Client: The site I want to cover on this target is awkward because it mixes two chemistries. Greasy residues such as V16, P18, F96, F103, I107 and L111 need to be shielded from water, yet they sit among charged ones: K62, R84, R85, K88 and K108 on the basic side, E104 and D112 on the acidic side. A binder has to bury the first kind without stranding the second. The target is a STAS-like domain-containing protein from Bacteroides caecimuris.
Target sequence: MKEIKVDNLVTLHQGVIPNEGKPIYDQIKEALNKKEEVSLDFAGIELMTTAFLNVAIGNLYKDYSSDFIKQYLKLQNVSVENARRIKKVTDTAKLFYKDTALFEKNIKSILDGDIK
The binder is a 93-residue minibinder, three helices joined by loops.
Starting binder sequence: SSADEEELDTLSVLFFLLIPKIKKKRKREGRSRLSPEARRALRLVLRYAKRFIRRAMKKSESAKDEKSRESTRELIYGAANILDDLRELLFPQ

Predicted starting complex, target first:
């Protein structure tokens, strides 16, 4: 099983910068293409943003089914709050790649509904 | 669309500048109450992100070929994640 330590690939021990998610995404994609299990270890990471998580994980849903990702990608040392963020990211990615019209409707609603 | 990707990176950088201030405040208070200065800065970044998304959505709607449409939609998707992060900071549940 391949192990990816997120703290080794990000600055300031935080998953915040979207472009820092790219090396993580690339390593996961390499493992998935070989049908090898891969573990993503969040030890030492307190803060992560949905933008970062989308690049690292969400974008996988473009090329792989949810069942395939769940079978091979394992997450370790994830707080309850960050597990919630990851679920939100993966649910959004599924929507974006499977029902683009609904995704765009949701975005338009957010753009029109903002309050000062 | 190299220019559009650069603009998206700029949005990410602006957001990154604000995170240390917000993280320090959340750690101290246990709640995400923003200073007036941080709130104003986040609102400016939010308005910029919304303008970017609106412009990109119009480009997507008027695109004549599917590759151009898909490429623009991916930029919207990336910016929407930044927008979502900004909204979570400004309007916590």

Consultant: One caution first: every structure here, and every rise, fall or tie between designs, is a computed estimate and not a measurement. The starting binder has no reliably predicted placement on the target, so its contacts can't be read. Each design is compared with the running best, which for now is that starting sequence.

Client: The first design makes two changes in helix 3 of the binder, L83E and R87G. How does it fare?

Consultant: The modelled interface deteriorates, so the starting sequence remains the running best. Neither version settles into a trustworthy pose, so there are no old and new contacts to compare at either position. One possible reason is that glycine loosens a helix, but the two changes came together and the contacts can't settle the matter.

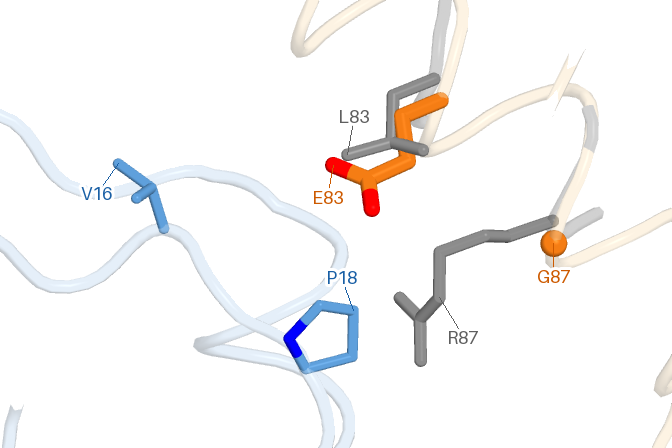
L83E and R87G with the target's V16 and P18, the starting binder laid onto the new pose; old side chains are gray, new ones orange and target residues blue. In every panel, a dashed line is a polar contact in that particular model; some don't hold up in repeat predictions, and the text doesn't count them.

Client: The next design goes back to the starting sequence and makes one change in helix 1, R26I. What does swapping that arginine for isoleucine do?

Consultant: R26I is predicted to improve binding, and it becomes the running best. The complex can now be read, but I26 itself makes no lasting contact with the target, so the contacts don't explain the gain. Removing one positive charge from a very basic binder may help, though that is only an inference.

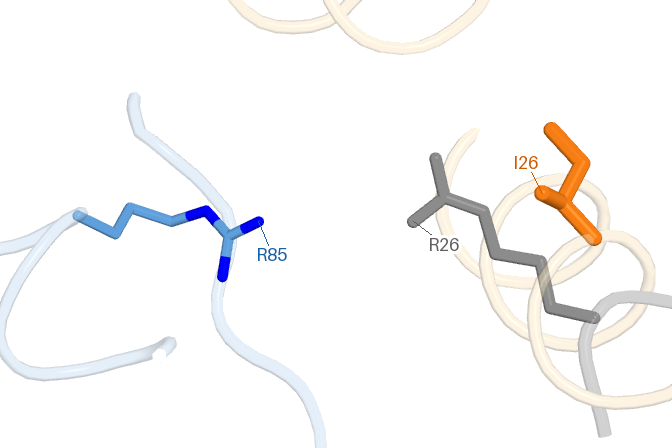
R26I in helix 1 of the binder, with the target's R85.

Client: Now three changes together: G30Q in the loop between helices 1 and 2, and R73L and E88D in helix 3.

Consultant: A predicted gain, and all three are carried forward. Q30 touches nothing on the target, as G30 did before it. R73 lay against the target's F96 and T100 and paired with its E104; L73 gives up that salt bridge but still rests on F96 and E104. At 88 the acid stays, though its partner shifts from the target's R84 and R85 to its K88. Elsewhere, the binder's E61, R69 and R87 pick up salt bridges with the target's K108, E104 and D114. Leucine suits a greasy neighbor like F96, but no single change can be given the credit.

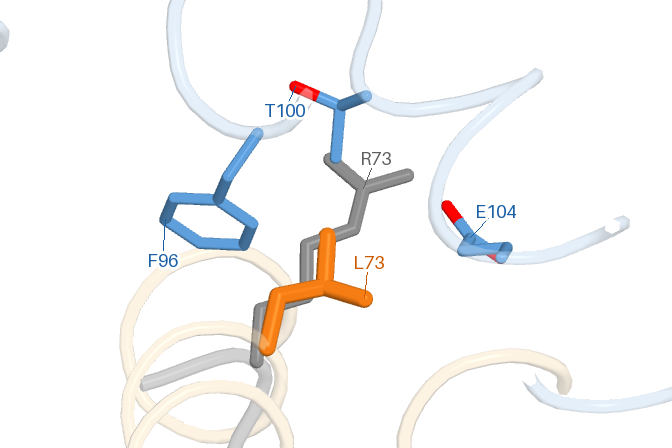
R73L in helix 3 of the binder, with the target's F96, T100 and E104.

Client: The next design has one change in helix 3, E74F. Does an aromatic ring work there?

Consultant: It is predicted to impair binding badly, and the running best stands. E74 forms a salt bridge with the target's K62. With F74 the predicted placement is lost altogether. Phenylalanine carries no charge to answer that lysine, which is a likely part of the problem.

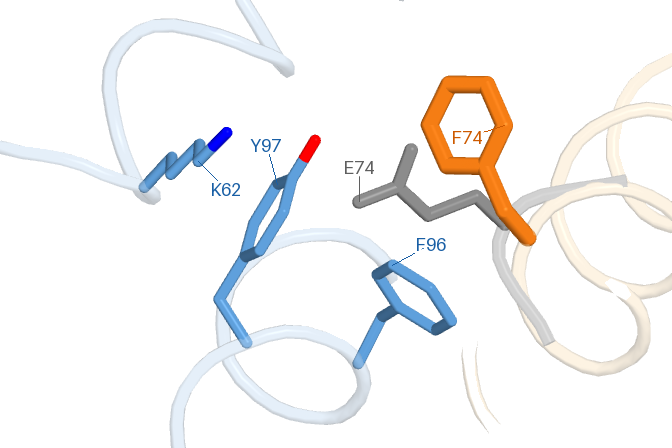
E74F in helix 3 of the binder, with the target's K62, F96 and Y97.

Client: Then three at once: F16W in helix 1, with L73K and D85I in helix 3.

Consultant: The modelled interface deteriorates sharply, and none of the three is kept. Before the changes, F16 sits against the target's V16 and P18, and L73 against F96 and E104. D85 touches T49 and T50, and its side chain hydrogen-bonds to T50 and to the backbone of T50 and A51. Afterwards there is no dependable pose. Isoleucine's side chain can't hydrogen-bond, so losing D85 is a plausible cost, but the design can't say which change did the harm.

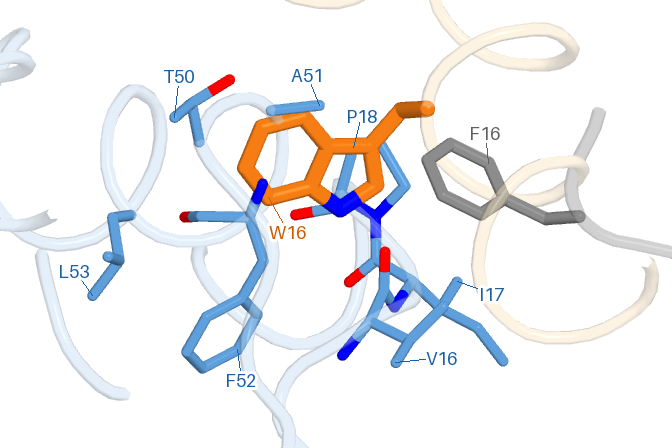
F16W in helix 1 of the binder, laid onto the earlier design's pose, with the target's V16, I17, P18, T50, A51, F52 and L53.

Client: Next, a single change in the middle of helix 3, N81F.

Consultant: A predicted gain, so F81 joins the running best. N81 already touched the target's T50, A51 and N54, and its backbone hydrogen-bonded to T50. F81 keeps all of that and reaches V89 and T92 as well, while the neighboring Y77 also comes to rest on T92. The larger, greasier side chain probably covers more of this patch.

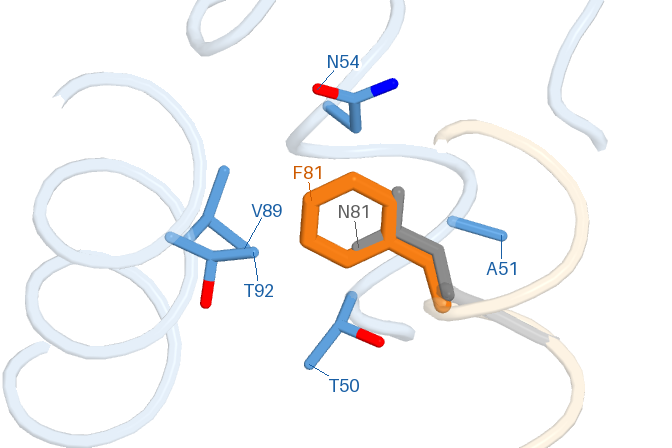
N81F in helix 3 of the binder, with the target's T50, A51, N54, V89 and T92.

Client: What about F91A, in the loop that follows helix 3?

Consultant: It is predicted to impair binding severely, and F91 stays. F91 rests on the target's K116, and A91 reaches nothing. Other contacts go too: R54's hydrogen bond to the backbone of L111, L73's contact with F96 and E74's salt bridge with K62. New contacts from I76 to F103 and I107, and from A80 to I110, don't make up for them. Alanine's small size may be the trouble, although the contacts don't show why one loop residue matters so much.

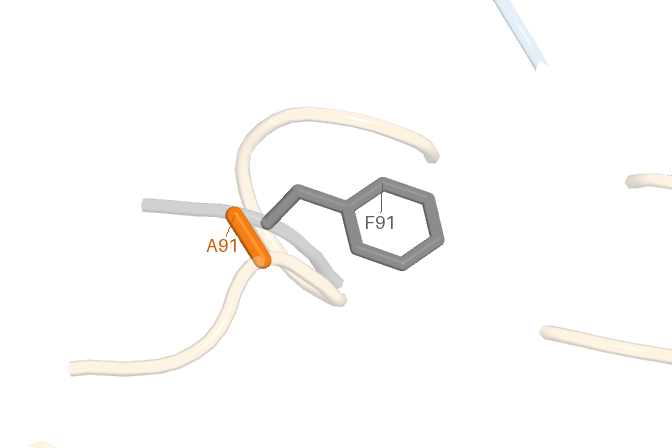
F91A in the loop after helix 3 of the binder, the old binder laid onto the new pose, with no target residue close enough to be drawn.

Client: And F91Y at the same place, again on the running best?

Consultant: Binding is predicted to stay about level, so the running best keeps F91. Y91 also loses the contact with the target's K116, yet this time there is no collapse. K23 gains a contact with Q14, and I76 one with F103. So losing K116 can't by itself account for the alanine result. An aromatic ring at 91 seems to be what counts, for reasons the contacts leave open.

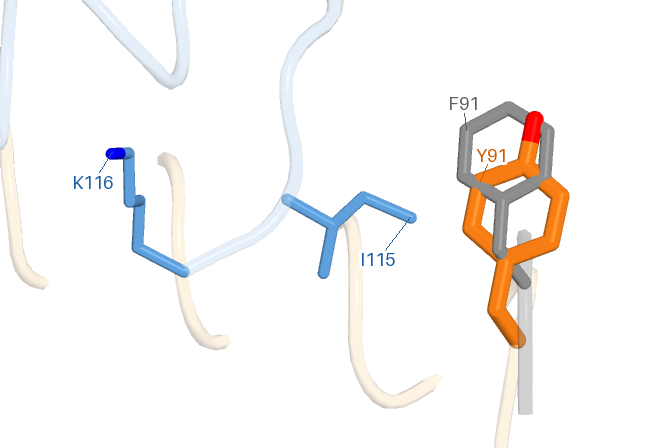
F91Y in the loop after helix 3 of the binder, with the target's I115 and K116.

Client: The next design changes one residue of helix 3, D84G.

Consultant: The modelled interface deteriorates, and D84 is retained. D84 lies against the target's K88 and forms a salt bridge with it; G84 has no side chain with which to do either. The lost pairing is a reasonable explanation, and glycine's looseness within a helix could add to it.

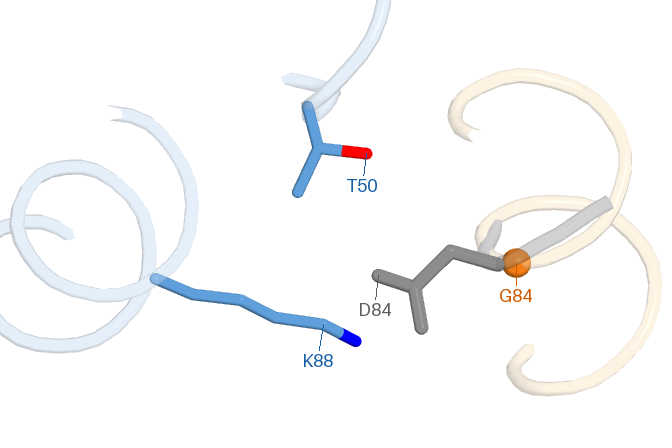
D84G in helix 3 of the binder, with the target's T50 and K88.

Client: Then A80P, also in helix 3.

Consultant: A large predicted loss, so A80 stays. A80 rests on the target's F103, and with P80 the placement can no longer be trusted. Proline tends to break or kink a helix, which probably outweighs anything its side chain could offer here.

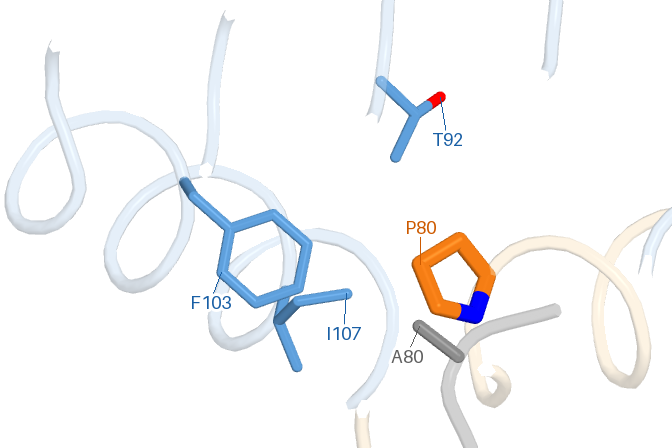
A80P in helix 3 of the binder, laid onto the earlier design's pose, with the target's T92, F103 and I107.

Client: Three more together: R43A in helix 2, with F81H and D85N in helix 3.

Consultant: This is predicted to impair binding heavily, and all three are dropped. R43's side chain hydrogen-bonds to the backbone of the target's K116, F81 covers T50, A51, N54, V89 and T92, and D85 holds T49, T50 and A51. None of these contacts can be read in the new design. Histidine is more polar than phenylalanine and so probably a poorer cover for V89, but the blame can't be divided among the three.

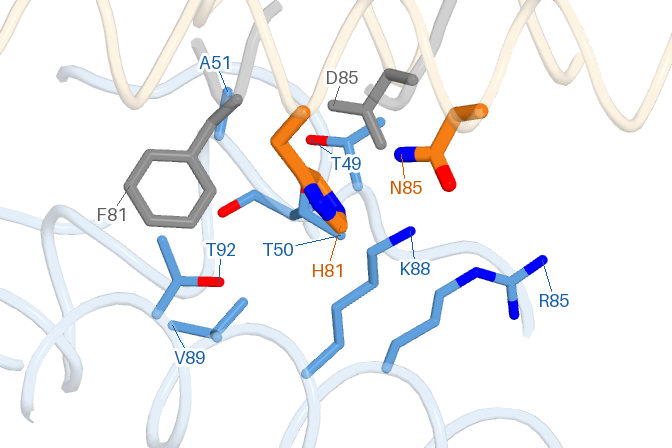
F81H and D85N in helix 3 of the binder, laid onto the earlier design's pose, with the target's T49, T50, A51, R85, K88, V89 and T92.

Client: Now position 81 alone, with F81E.

Consultant: Again a large predicted loss, and F81 remains. The contacts with the target's T50, A51, N54, V89 and T92 give way to a design with no dependable pose. Here the change stands alone, so the result does belong to position 81. A charged glutamate is probably costly to bury beside V89 and A51.

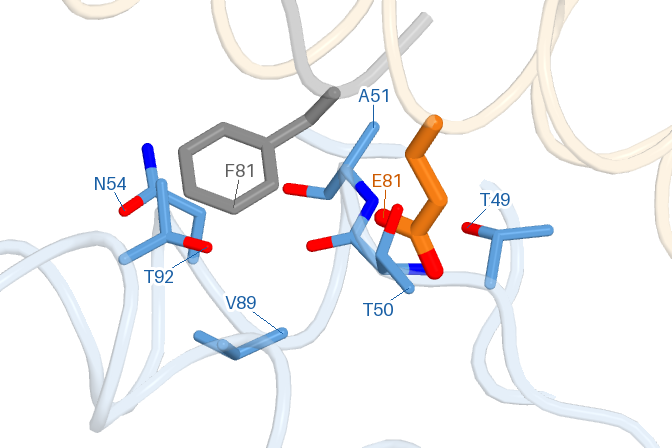
F81E in helix 3 of the binder, laid onto the earlier design's pose, with the target's T49, T50, A51, N54, V89 and T92.

Client: Next is a pair, R54F in helix 2 and R69K in helix 3.

Consultant: The modelled interface deteriorates, so both arginines stay. R54 leans on the target's L111, and its side chain hydrogen-bonds to the backbone there; F54 only grazes L111. R69 has a salt bridge with E104, whereas K69, though still positive, makes no lasting contact. L73 gains T100, which isn't enough. Phenylalanine's side chain can't replace the hydrogen bond, but the pair doesn't show which change costs more.

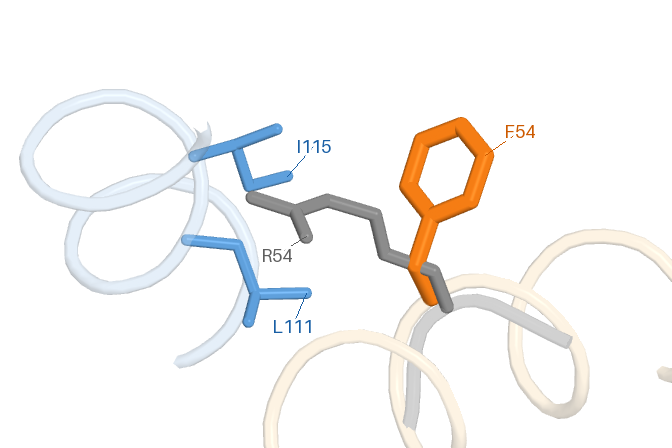
R54F in helix 2 of the binder, with the target's L111 and I115.

Client: Back to position 80 in helix 3, this time with A80S.

Consultant: A predicted gain, and S80 enters the running best. S80 rests on the target's F103 just as A80 did, and I76 now touches F103 too. Serine is nearly as small as alanine, which may be why it fits, but the contacts give only a thin account of the improvement.

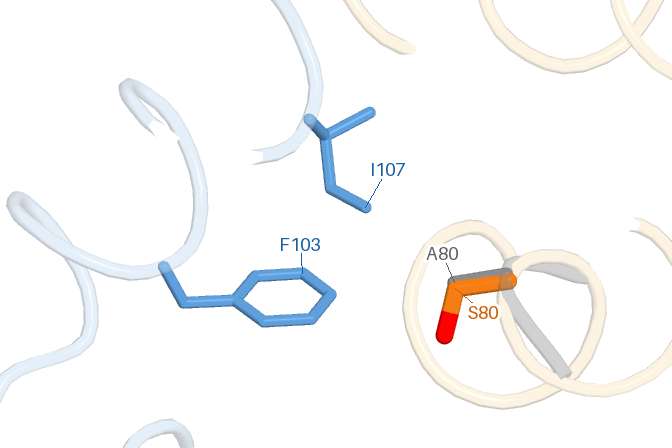
A80S in helix 3 of the binder, with the target's F103 and I107.

Client: Then position 84 again, with D84P.

Consultant: It is predicted to impair binding greatly, and D84 holds its place. The salt bridge with the target's K88 disappears, leaving P84 with only faint contact with K88 and T50. I19 loses V16 and I76 loses F103, while L46 gains I115. With losses this widespread, a disturbed helix is the likeliest reason.

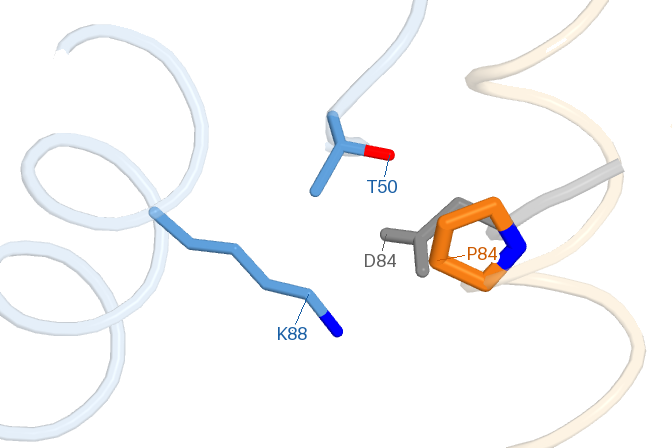
D84P in helix 3 of the binder, with the target's T50 and K88.

Client: And a pair: L46I in helix 2 with D84F in helix 3?

Consultant: The modelled interface improves, and both changes are kept. I46 makes slight contact with the target's I115, where L46 had nothing lasting. F84 gives up the salt bridge with K88 but still lies against it, and adds I107 and I110. I19 and P20 now meet L47, as does K23, which also sits near the like-charged R85. I19 loses V16 and M57 loses I107. The new greasy cover from F84 is a plausible source of the gain, though L46I came with it.

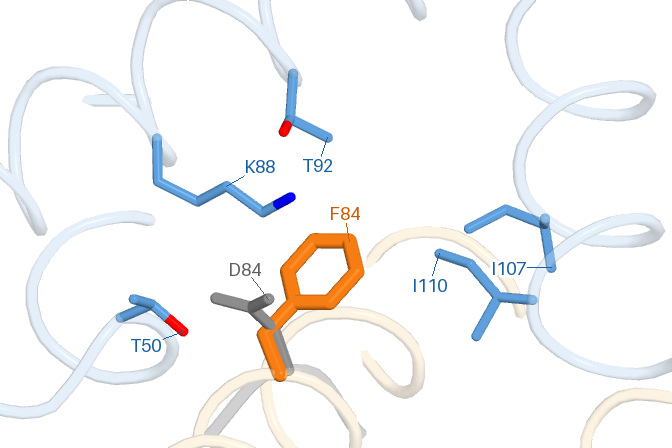
D84F in helix 3 of the binder, with the target's T50, K88, T92, I107 and I110.

Client: So where does that leave the best design?

Consultant: The best is this last one, predicted to be far better than the starting sequence and with a confidently modelled interface. It carries R26I, G30Q, L46I, R73L, A80S, N81F, D84F and E88D.
Final binder sequence: SSADEEELDTLSVLFFLLIPKIKKKIKREQRSRLSPEARRALRLVIRYAKRFIRRAMKKSESAKDEKSRESTLELIYGASFILFDLRDLLFPQ

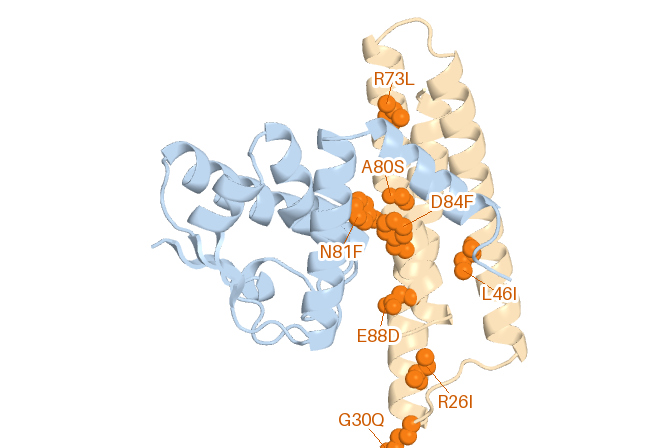
The whole final complex, with the target in pale blue, the binder in pale orange and the side chains that differ from the start as orange spheres.

Client: What, then, does this target want from a binder?

Consultant: The predictions favor a helix 3 that is greasy where the target is greasy and charged where it is charged. Position 81 is the clearest case: phenylalanine over the target's T50, A51, N54, V89 and T92 does better than asparagine, and glutamate fails badly. At 84, aspartate paired with K88 serves better than glycine or proline, and phenylalanine reaching I107 and I110 looks better still, with the doubt that L46I came along. Position 80, beside F103, wants something small: serine edges out alanine, and proline is to be avoided.

Among the charged positions, keep an acid at 74 for K62, since phenylalanine there is predicted to be ruinous. An acid at 88 faces the basic R84 and R85, and E61 pairs with K108. R69 pairs with E104, and R54 holds L111; changing those two arginines together is predicted to hurt. D85, bonded to T50 and A51, is worth keeping, though it was only ever changed alongside other residues. The same doubt covers F16 against V16 and P18, and L73 against F96.

In the loop at 91, keep an aromatic ring: phenylalanine and tyrosine come out level, while alanine loses heavily. Above all, the predictions advise against proline in the middle of helix 3 and against a charge buried at 81.